# A nanobody against a YCII-related protein

A tyrosine sits on a helix of our target, close to where that helix meets a patch of strands. The target is a YCII-related domain-containing protein from an unclassified Megasphaera, possibly a single domain of it. Everything we see here, structures and binding effects alike, is computed and has not been measured.

Here is the target: MFIVHEHINVAKIPVDQAEALYQKHADWFIRHFNQGHFVLGGPYVDIPDSGLFLANLPSREELDAVLSEDVYSKDDMASYEIHEFQVSMAATITPEV

And here is the starting nanobody: QVQLVESGGGLVQAGGSLRLSCAASRSISDILIMGWYRQAPGKQRELVADINRGGSTRYADSVKGRFTIARDNAKNTAYLQMNSLKPEDTAVYYCNALTRPNLWGGLWGQGTQVTVSS

In silico complex, binder last:
Amino acid sequence: MFIVHEHINVAKIPVDQAEALYQKHADWFIRHFNQGHFVLGGPYVDIPDSGLFLANLPSREELDAVLSEDVYSKDDMASYEIHEFQVSMAATITPEV
Amino acid sequence: QVQLVESGGGLVQAGGSLRLSCAASRSISDILIMGWYRQAPGKQRELVADINRGGSTRYADSVKGRFTIARDNAKNTAYLQMNSLKPEDTAVYYCNALTRPNLWGGLWGQGTQVTVSS
């Protein structure tokens, strides 16, 4: 299991392409969530343009391949801090409404 | 905190029509993309349709020609007109809104059930 902290470098995002790139980024996240590769994620409430997600992938190499599909991985539009961890305890949660 | 409120779901016979609405619970100055996803039991959540501020649309191949998405930017409301409904369209329909760049997955409604009987 991997935890990924993602920061979006908003200044690097071309203003005239921001909506299109965001749509591709959101589509990428939703696709991998639906495939079971991402199992939890969301933006930080106290840090702008940043968030985390949990990746259920067999290796760092497979995680890096999945991250390379994120349009924000190009041109330094995002930075990623990655830690592999062993799941010791887990609970079922429902996203806040 | 902003929530999305879906309405217009229900039970309908095959060949019938429904119109879904999705509105923000309060005014938001800048919703970039609004749309619907759907999830049937045992299946993955899939994009049905979305629309950006300028009116550009995307549709799933399975609904093209039958569903039409529109938005009213003044009301922050999107509408999904679903015509020629099939039993395969039976699912929970979730409204989604991308309100600013860099939100993972955006805001989601609680979902509305659409059931199409044969």
């Amino acid at each position: 299991m991997f935890i990924v902290h993602e920061h979006i470098n908003v200044a690097k995002i071309p203003v005239d392409q921001a909506e299109a790139l965001y749509q591709k980024h959101a589509d990428w996240f939703i696709r991998h969530f639906n495939q079971g590769h991402f199992v939890l994620g969301g933006p930080y409430v106290d840090i702008p343009d940043s968030g985390l997600f949990l990746a259920n992938l067999p290796s760092r190499e497979e995680l890096d391949a999945v991250l390379s599909e994120d349009v924000y991985s190009k041109d330094d539009m995002a930075s990623y801090e990655i830690h592999e961890f062993q799941v010791s305890m887990a609970a079922t949660i429902t996203p806040e409404v | 905190q902003v929530q999305l409120v879906e309405s217009g779901g229900g039970l309908v016979q095959a060949g019938g029509s429904l119109r879904l609405s999705c509105a923000a619970s309060r005014s938001i100055s800048d919703i970039l993309i609004m749309g619907w996803y759907r999830q049937a039991p045992g299946k993955q959540r899939e994009l049905v349709a979305d629309i950006n501020r300028g009116g550009s649309t995307r549709y799933a191949d399975s609904v093209k020609g039958r569903f039409t998405i529109a938005r009213d930017n003044a009301k922050n409301t999107a509408y999904l007109q679903m015509n020629s409904l099939k039993p395969e369209d039976t699912a929970v329909y979730y409204c989604n809104a991308l309100t600013r760049p860099n939100l993972w997955g955006g805001l989601w409604g609680q979902g509305t059930q659409v059931t199409v009987s044969s």

Numbering runs sequentially along each chain, without an antibody scheme. That tyrosine is the target's Tyr22, with Glu19, Gln23 and Asp27 along the same helix. Each mutant is built on the baseline, the best design so far, and compared with it.

## CDR2 and CDR3

We begin in CDR2, where D50G is predicted to impair binding severely. The binder's Asp50 hydrogen-bonds to the target's Gln23. Glycine has no side chain to accept that bond, which may be why the mutant cannot be placed reliably.

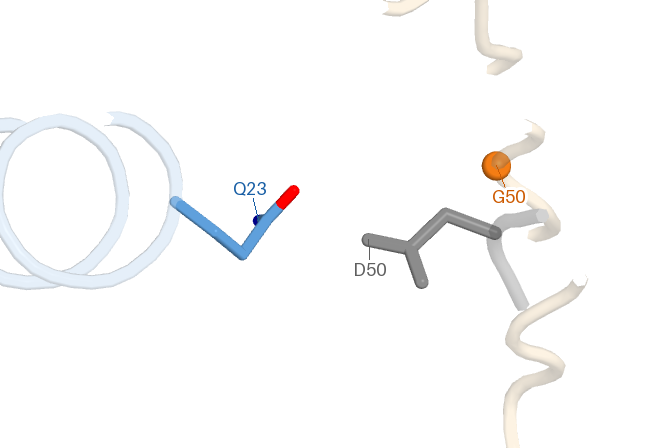
D50G beside the target's Gln23, with the old side chain gray, the new one orange and target residues blue. Dashes in these pictures mark polar contacts in a single prediction; the text counts only contacts that most of the models share.

R53I, in the same loop, is predicted to diminish binding. The binder's Arg53 only grazes the target's Glu19, yet with isoleucine the binding mode becomes uncertain. A positive charge near that acid may matter even without close contact.

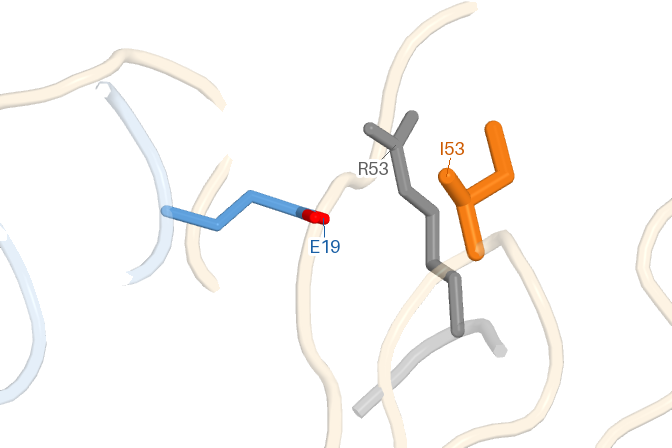
R53I with the target's Glu19.

In CDR3, P101F scores below the baseline. The binder's Pro101 has no lasting contact with the target, so contacts do not explain why the phenylalanine mutant lacks a dependable pose.

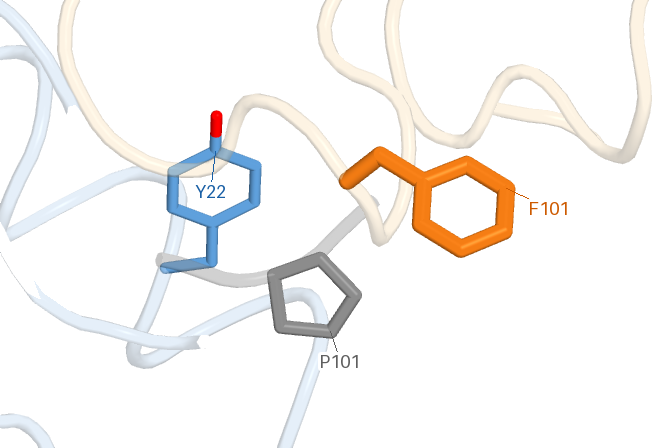
P101F laid onto the earlier design's pose, with the target's Tyr22.

D50T+L98I+W104I is predicted to be very damaging. Besides Asp50, it changes CDR3's Leu98, which rests on the target's Tyr22 and Ala26, and Trp104, which hydrogen-bonds to the target's Glu6 and nestles among Phe29, Pro43, Phe53 and their neighbours. Isoleucine offers neither that broad ring nor its hydrogen-bond donor. No clear pose emerges, and we cannot divide the blame.

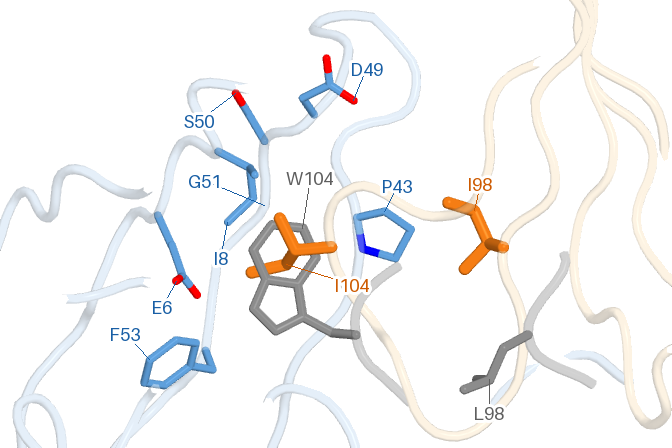
W104I and L98I, with target residues including Glu6, Pro43 and Phe53.

## The helix face and the CDR3 loop

I33R, in CDR1, is predicted to diminish binding sharply. The binder's Ile33 lies against the target's Gln23. Arginine is charged and probably too long for this spot, and the complex becomes ill-defined.

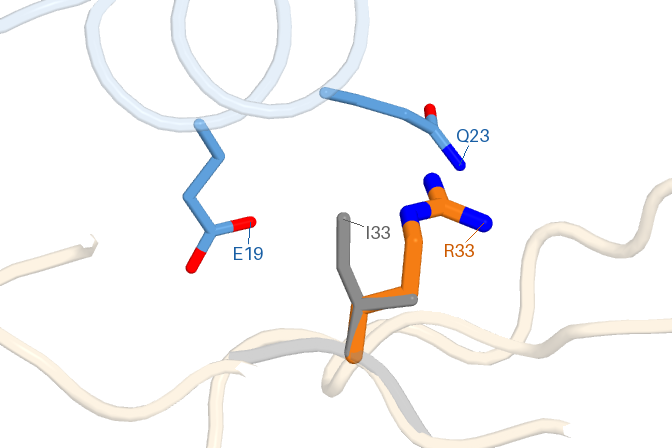
I33R laid onto the earlier design's pose, with the target's Glu19 and Gln23.

Over in CDR2, R58N is predicted to improve binding. The binder's Arg58 leans on the target's Gln23 and forms a salt bridge with Asp27, whereas the shorter, neutral asparagine keeps no regular contact. The contacts do not account for the gain, but Asn58 enters the baseline.

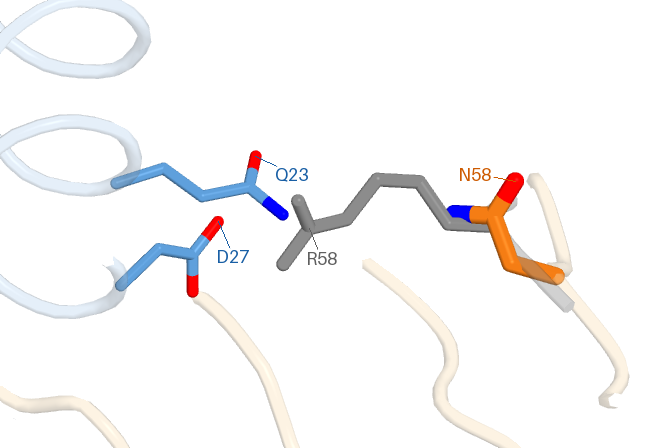
R58N with the target's Gln23 and Asp27.

L103H scores far below this new baseline. CDR3's Leu103 tucks against the target's Ile8 and Tyr22, while its backbone hydrogen-bonds to His25. Polar histidine is likely a poor match for those greasy surfaces, and no trustworthy pose results.

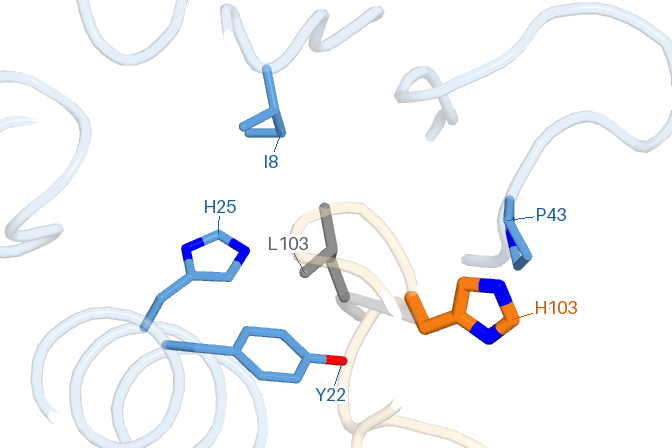
L103H among the target's Ile8, Tyr22, His25 and Pro43.

P101D is predicted to impair binding greatly. In this baseline the binder's Pro101 just brushes the target's Pro43, and with aspartate the pose is unresolved. So light a contact explains little; the loop's shape may be at issue.

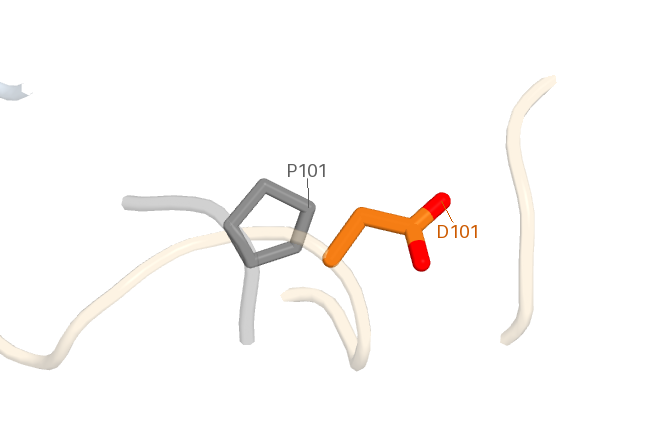
P101D laid onto the earlier design's pose, with no target residue near enough to draw.

Back in CDR1, I33T is predicted to be advantageous. Threonine keeps isoleucine's packing on the target's Gln23 and adds a hydrogen bond to it. A compact side chain with a hydroxyl seems well suited to that amide, and we carry Thr33 forward.

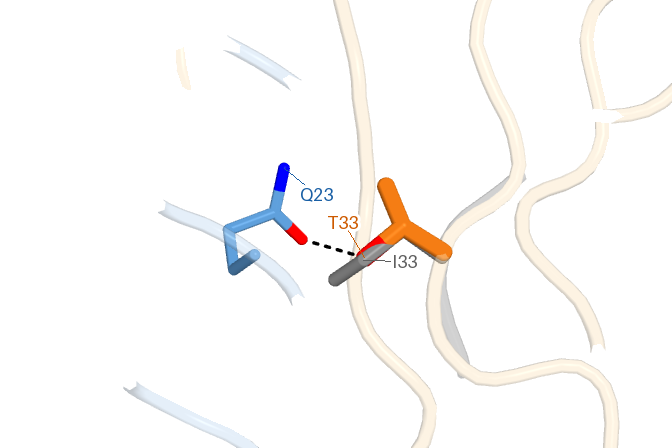
I33T with the target's Gln23.

With P101V, binding is predicted to diminish steeply. The binder again gives up proline's faint touch on the target's Pro43 and has no settled pose. Aromatic, acidic and branched replacements all fare poorly, perhaps because this part of the loop has little room for them.

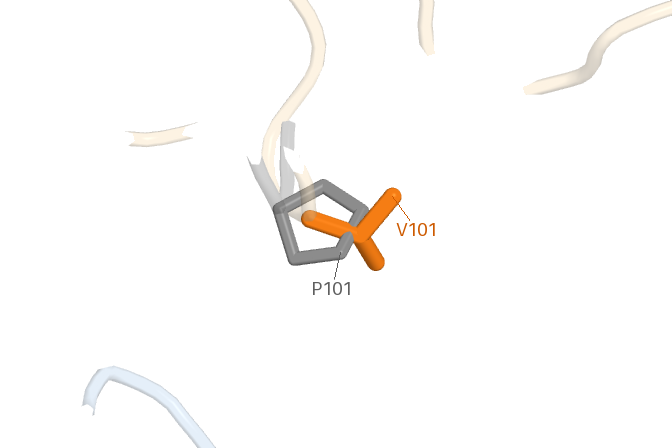
P101V, with no target residue close enough to draw.

## Along the helix from Glu19 to Asp27

L32I+N58R+P101G is predicted to boost binding. In CDR1, Ile32 keeps leucine's contacts with the target's Glu19 and Tyr22 but lets go of Gln23. The restored Arg58 regains Gln23 and the Asp27 salt bridge, and Gly101, like proline, only skims Pro43.

Elsewhere, the binder's Gln3, Arg53 and Trp104 gain packing on the target's Val97, Glu19 and His25, respectively. Glycine might let the loop settle, but no mutation can take sole credit. All three join the baseline.

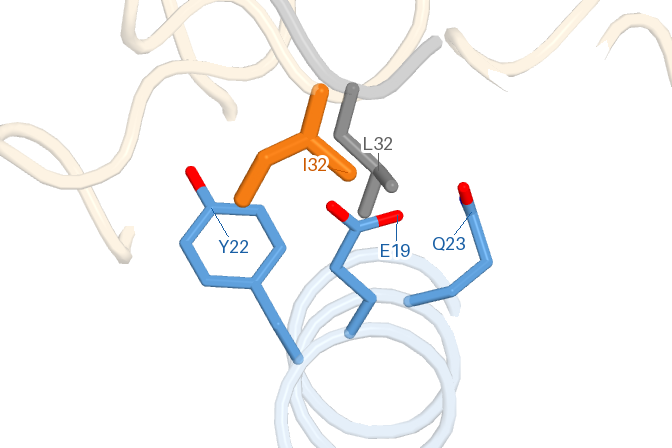
L32I with the target's Glu19, Tyr22 and Gln23.

T99I, in CDR3, is predicted to be tolerated, with no real change. Either residue hydrogen-bonds to the target's Tyr22 through its backbone, which probably makes the hydroxyl dispensable. The binder's Gln44 trades its hydrogen bond to the target's Asn34 for packing on Gln35, and Trp104 slips off His25. We keep threonine.

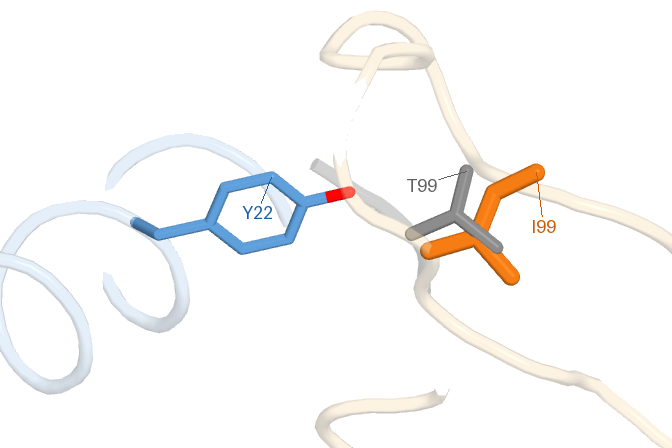
T99I with the target's Tyr22.

## The strand patch and its helical rim

R53K+L103I+W104Y scores below the baseline. The binder's Lys53 preserves arginine's salt bridge to the target's Glu19 but not its packing, and Arg100 gains a bridge to the same acid. Ile103 retains leucine's contacts and adds packing on His25.

Tyr104 still hydrogen-bonds to the target's Glu6 and picks up Gly41, but no longer packs against Glu6, His25 or Ser50. The smaller ring may fill the site less well, though its effect is not isolated.

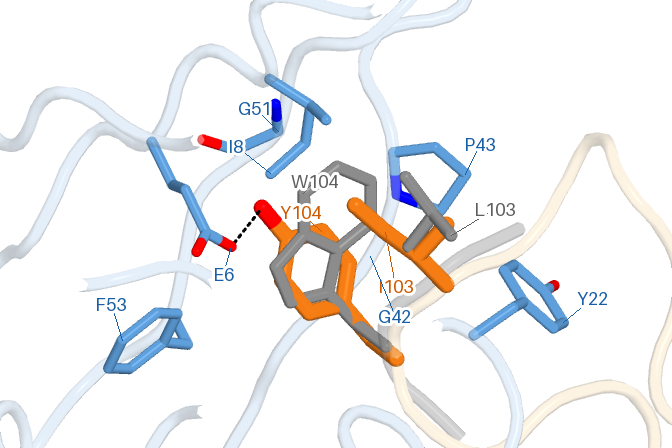
W104Y and L103I, with target residues including Glu6, Ile8, Tyr22 and Phe53.

L98A is predicted to be highly damaging. The binder's Leu98 covers the target's Tyr22 and Ala26, and a lone methyl group presumably leaves a gap there. The mutant finds no convincing placement.

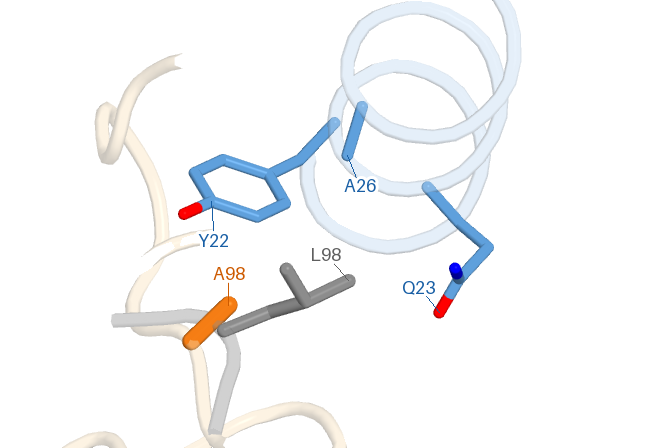
L98A laid onto the earlier design's pose, with the target's Tyr22, Gln23 and Ala26.

R100K scores level with the baseline. Both positive side chains sit in CDR3 at the fringe of the target's Tyr22, so little seems at stake, although the binder's Trp104 loses its packing on His25. Arginine stays.

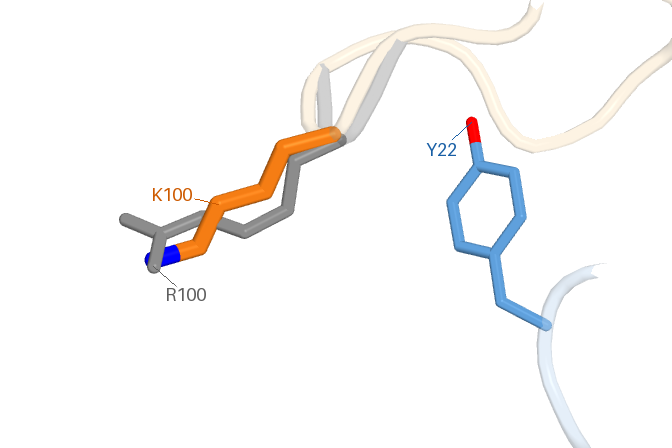
R100K with the target's Tyr22.

## Around Tyr22

R53I+T99G+N102S is predicted to impair binding heavily, and leaves the pose in doubt. Isoleucine cannot make Arg53's salt bridge to the target's Glu19. CDR3's Thr99 and Asn102 both hydrogen-bond to the target's Tyr22 through their backbones, and Asn102 also rests on Pro43. Smaller residues could loosen that loop, but R53I scores poorly alone in the starting design, so the cause remains open.

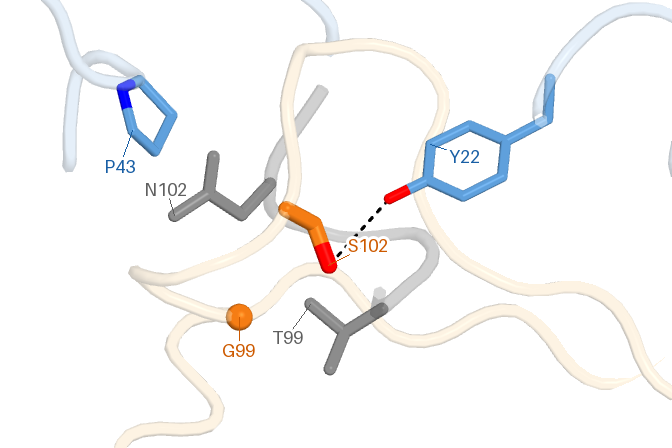
N102S and T99G with the target's Tyr22 and Pro43.

T33F scores well below the baseline. Phenylalanine gives up threonine's hydrogen bond to the target's Gln23 and spreads across Glu19, Tyr22 and Gln23. The pose shifts: the backbone of the binder's Gly101 and Asn102 now bonds to the target's Asp49, while Ile32, Arg53 and Leu98 lose their packing on Tyr22, Glu19 and Ala26, respectively. Like arginine, this ring appears too large for the position.

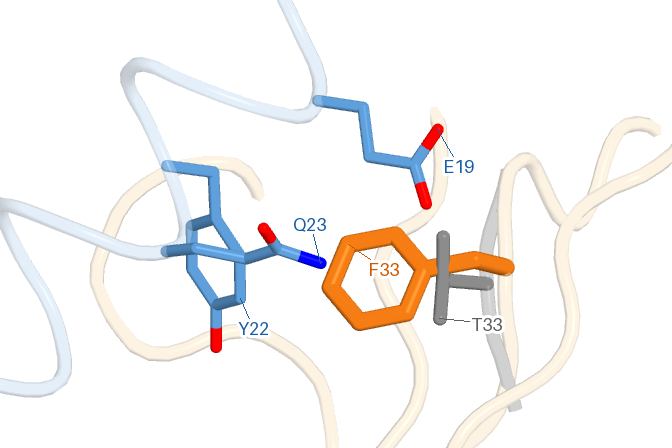
T33F with the old binder laid onto the new pose, beside the target's Glu19, Tyr22 and Gln23.

R100K+L103Y+G105K is predicted to diminish binding drastically, with no reliable pose. Tyrosine enlarges the binder's Leu103 where it meets the target's Ile8 and Tyr22. Lysine adds length and charge at CDR3's Gly105, which lies just within reach of the target's Phe29 and Ile30. Since R100K alone is tolerated, crowding from one or both of the others is a plausible cause.

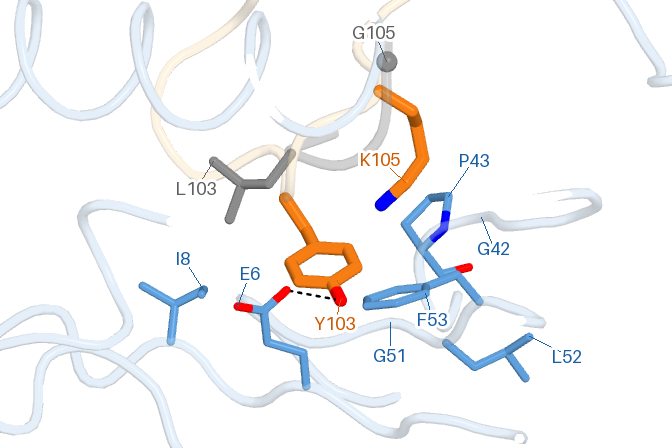
L103Y and G105K, with target residues including Glu6, Ile8, Pro43 and Phe53.

## The whole interface

Our best design carries L32I+I33T+P101G, with Arg58 back in place. It is predicted to bind far better than the start, and its interface is modelled with confidence.

Its sequence is: QVQLVESGGGLVQAGGSLRLSCAASRSISDIITMGWYRQAPGKQRELVADINRGGSTRYADSVKGRFTIARDNAKNTAYLQMNSLKPEDTAVYYCNALTRGNLWGGLWGQGTQVTVSS

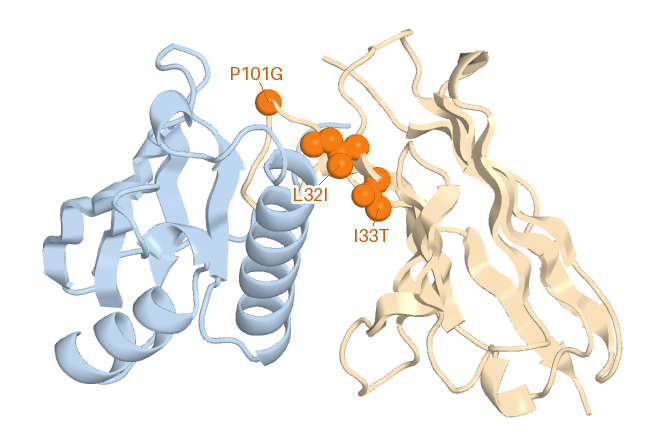
The final complex, with the target pale blue, the binder pale orange and the side chains changed from the start as orange spheres.

So what does this target want? The predictions favor a hydrophobic CDR3, with the binder's Leu98 on the target's Tyr22 and Ala26, Leu103 on Ile8 and Tyr22, and Trp104 reaching Glu6 and Phe53. Trp104 is only ever changed in combination, so its case rests largely on its contacts. The framework's Tyr37 and Trp108 cover the target's Ile30, while Gln44 and Arg45 hold Asn34.

Along the helix, the predictions favor polar partners: the binder's Thr33 and Asp50 near the target's Gln23, and Arg53 facing Glu19. Binder position 58 is less clear-cut, since arginine pairs with Asp27 but asparagine scores above it in the starting design. Positions 99 and 100 accept isoleucine and lysine, and glycine or proline suits 101.

The predictions argue against bulk at binder position 33, glycine at 50, isoleucine at 53, alanine at 98, histidine at 103, and phenylalanine, aspartate or valine at 101.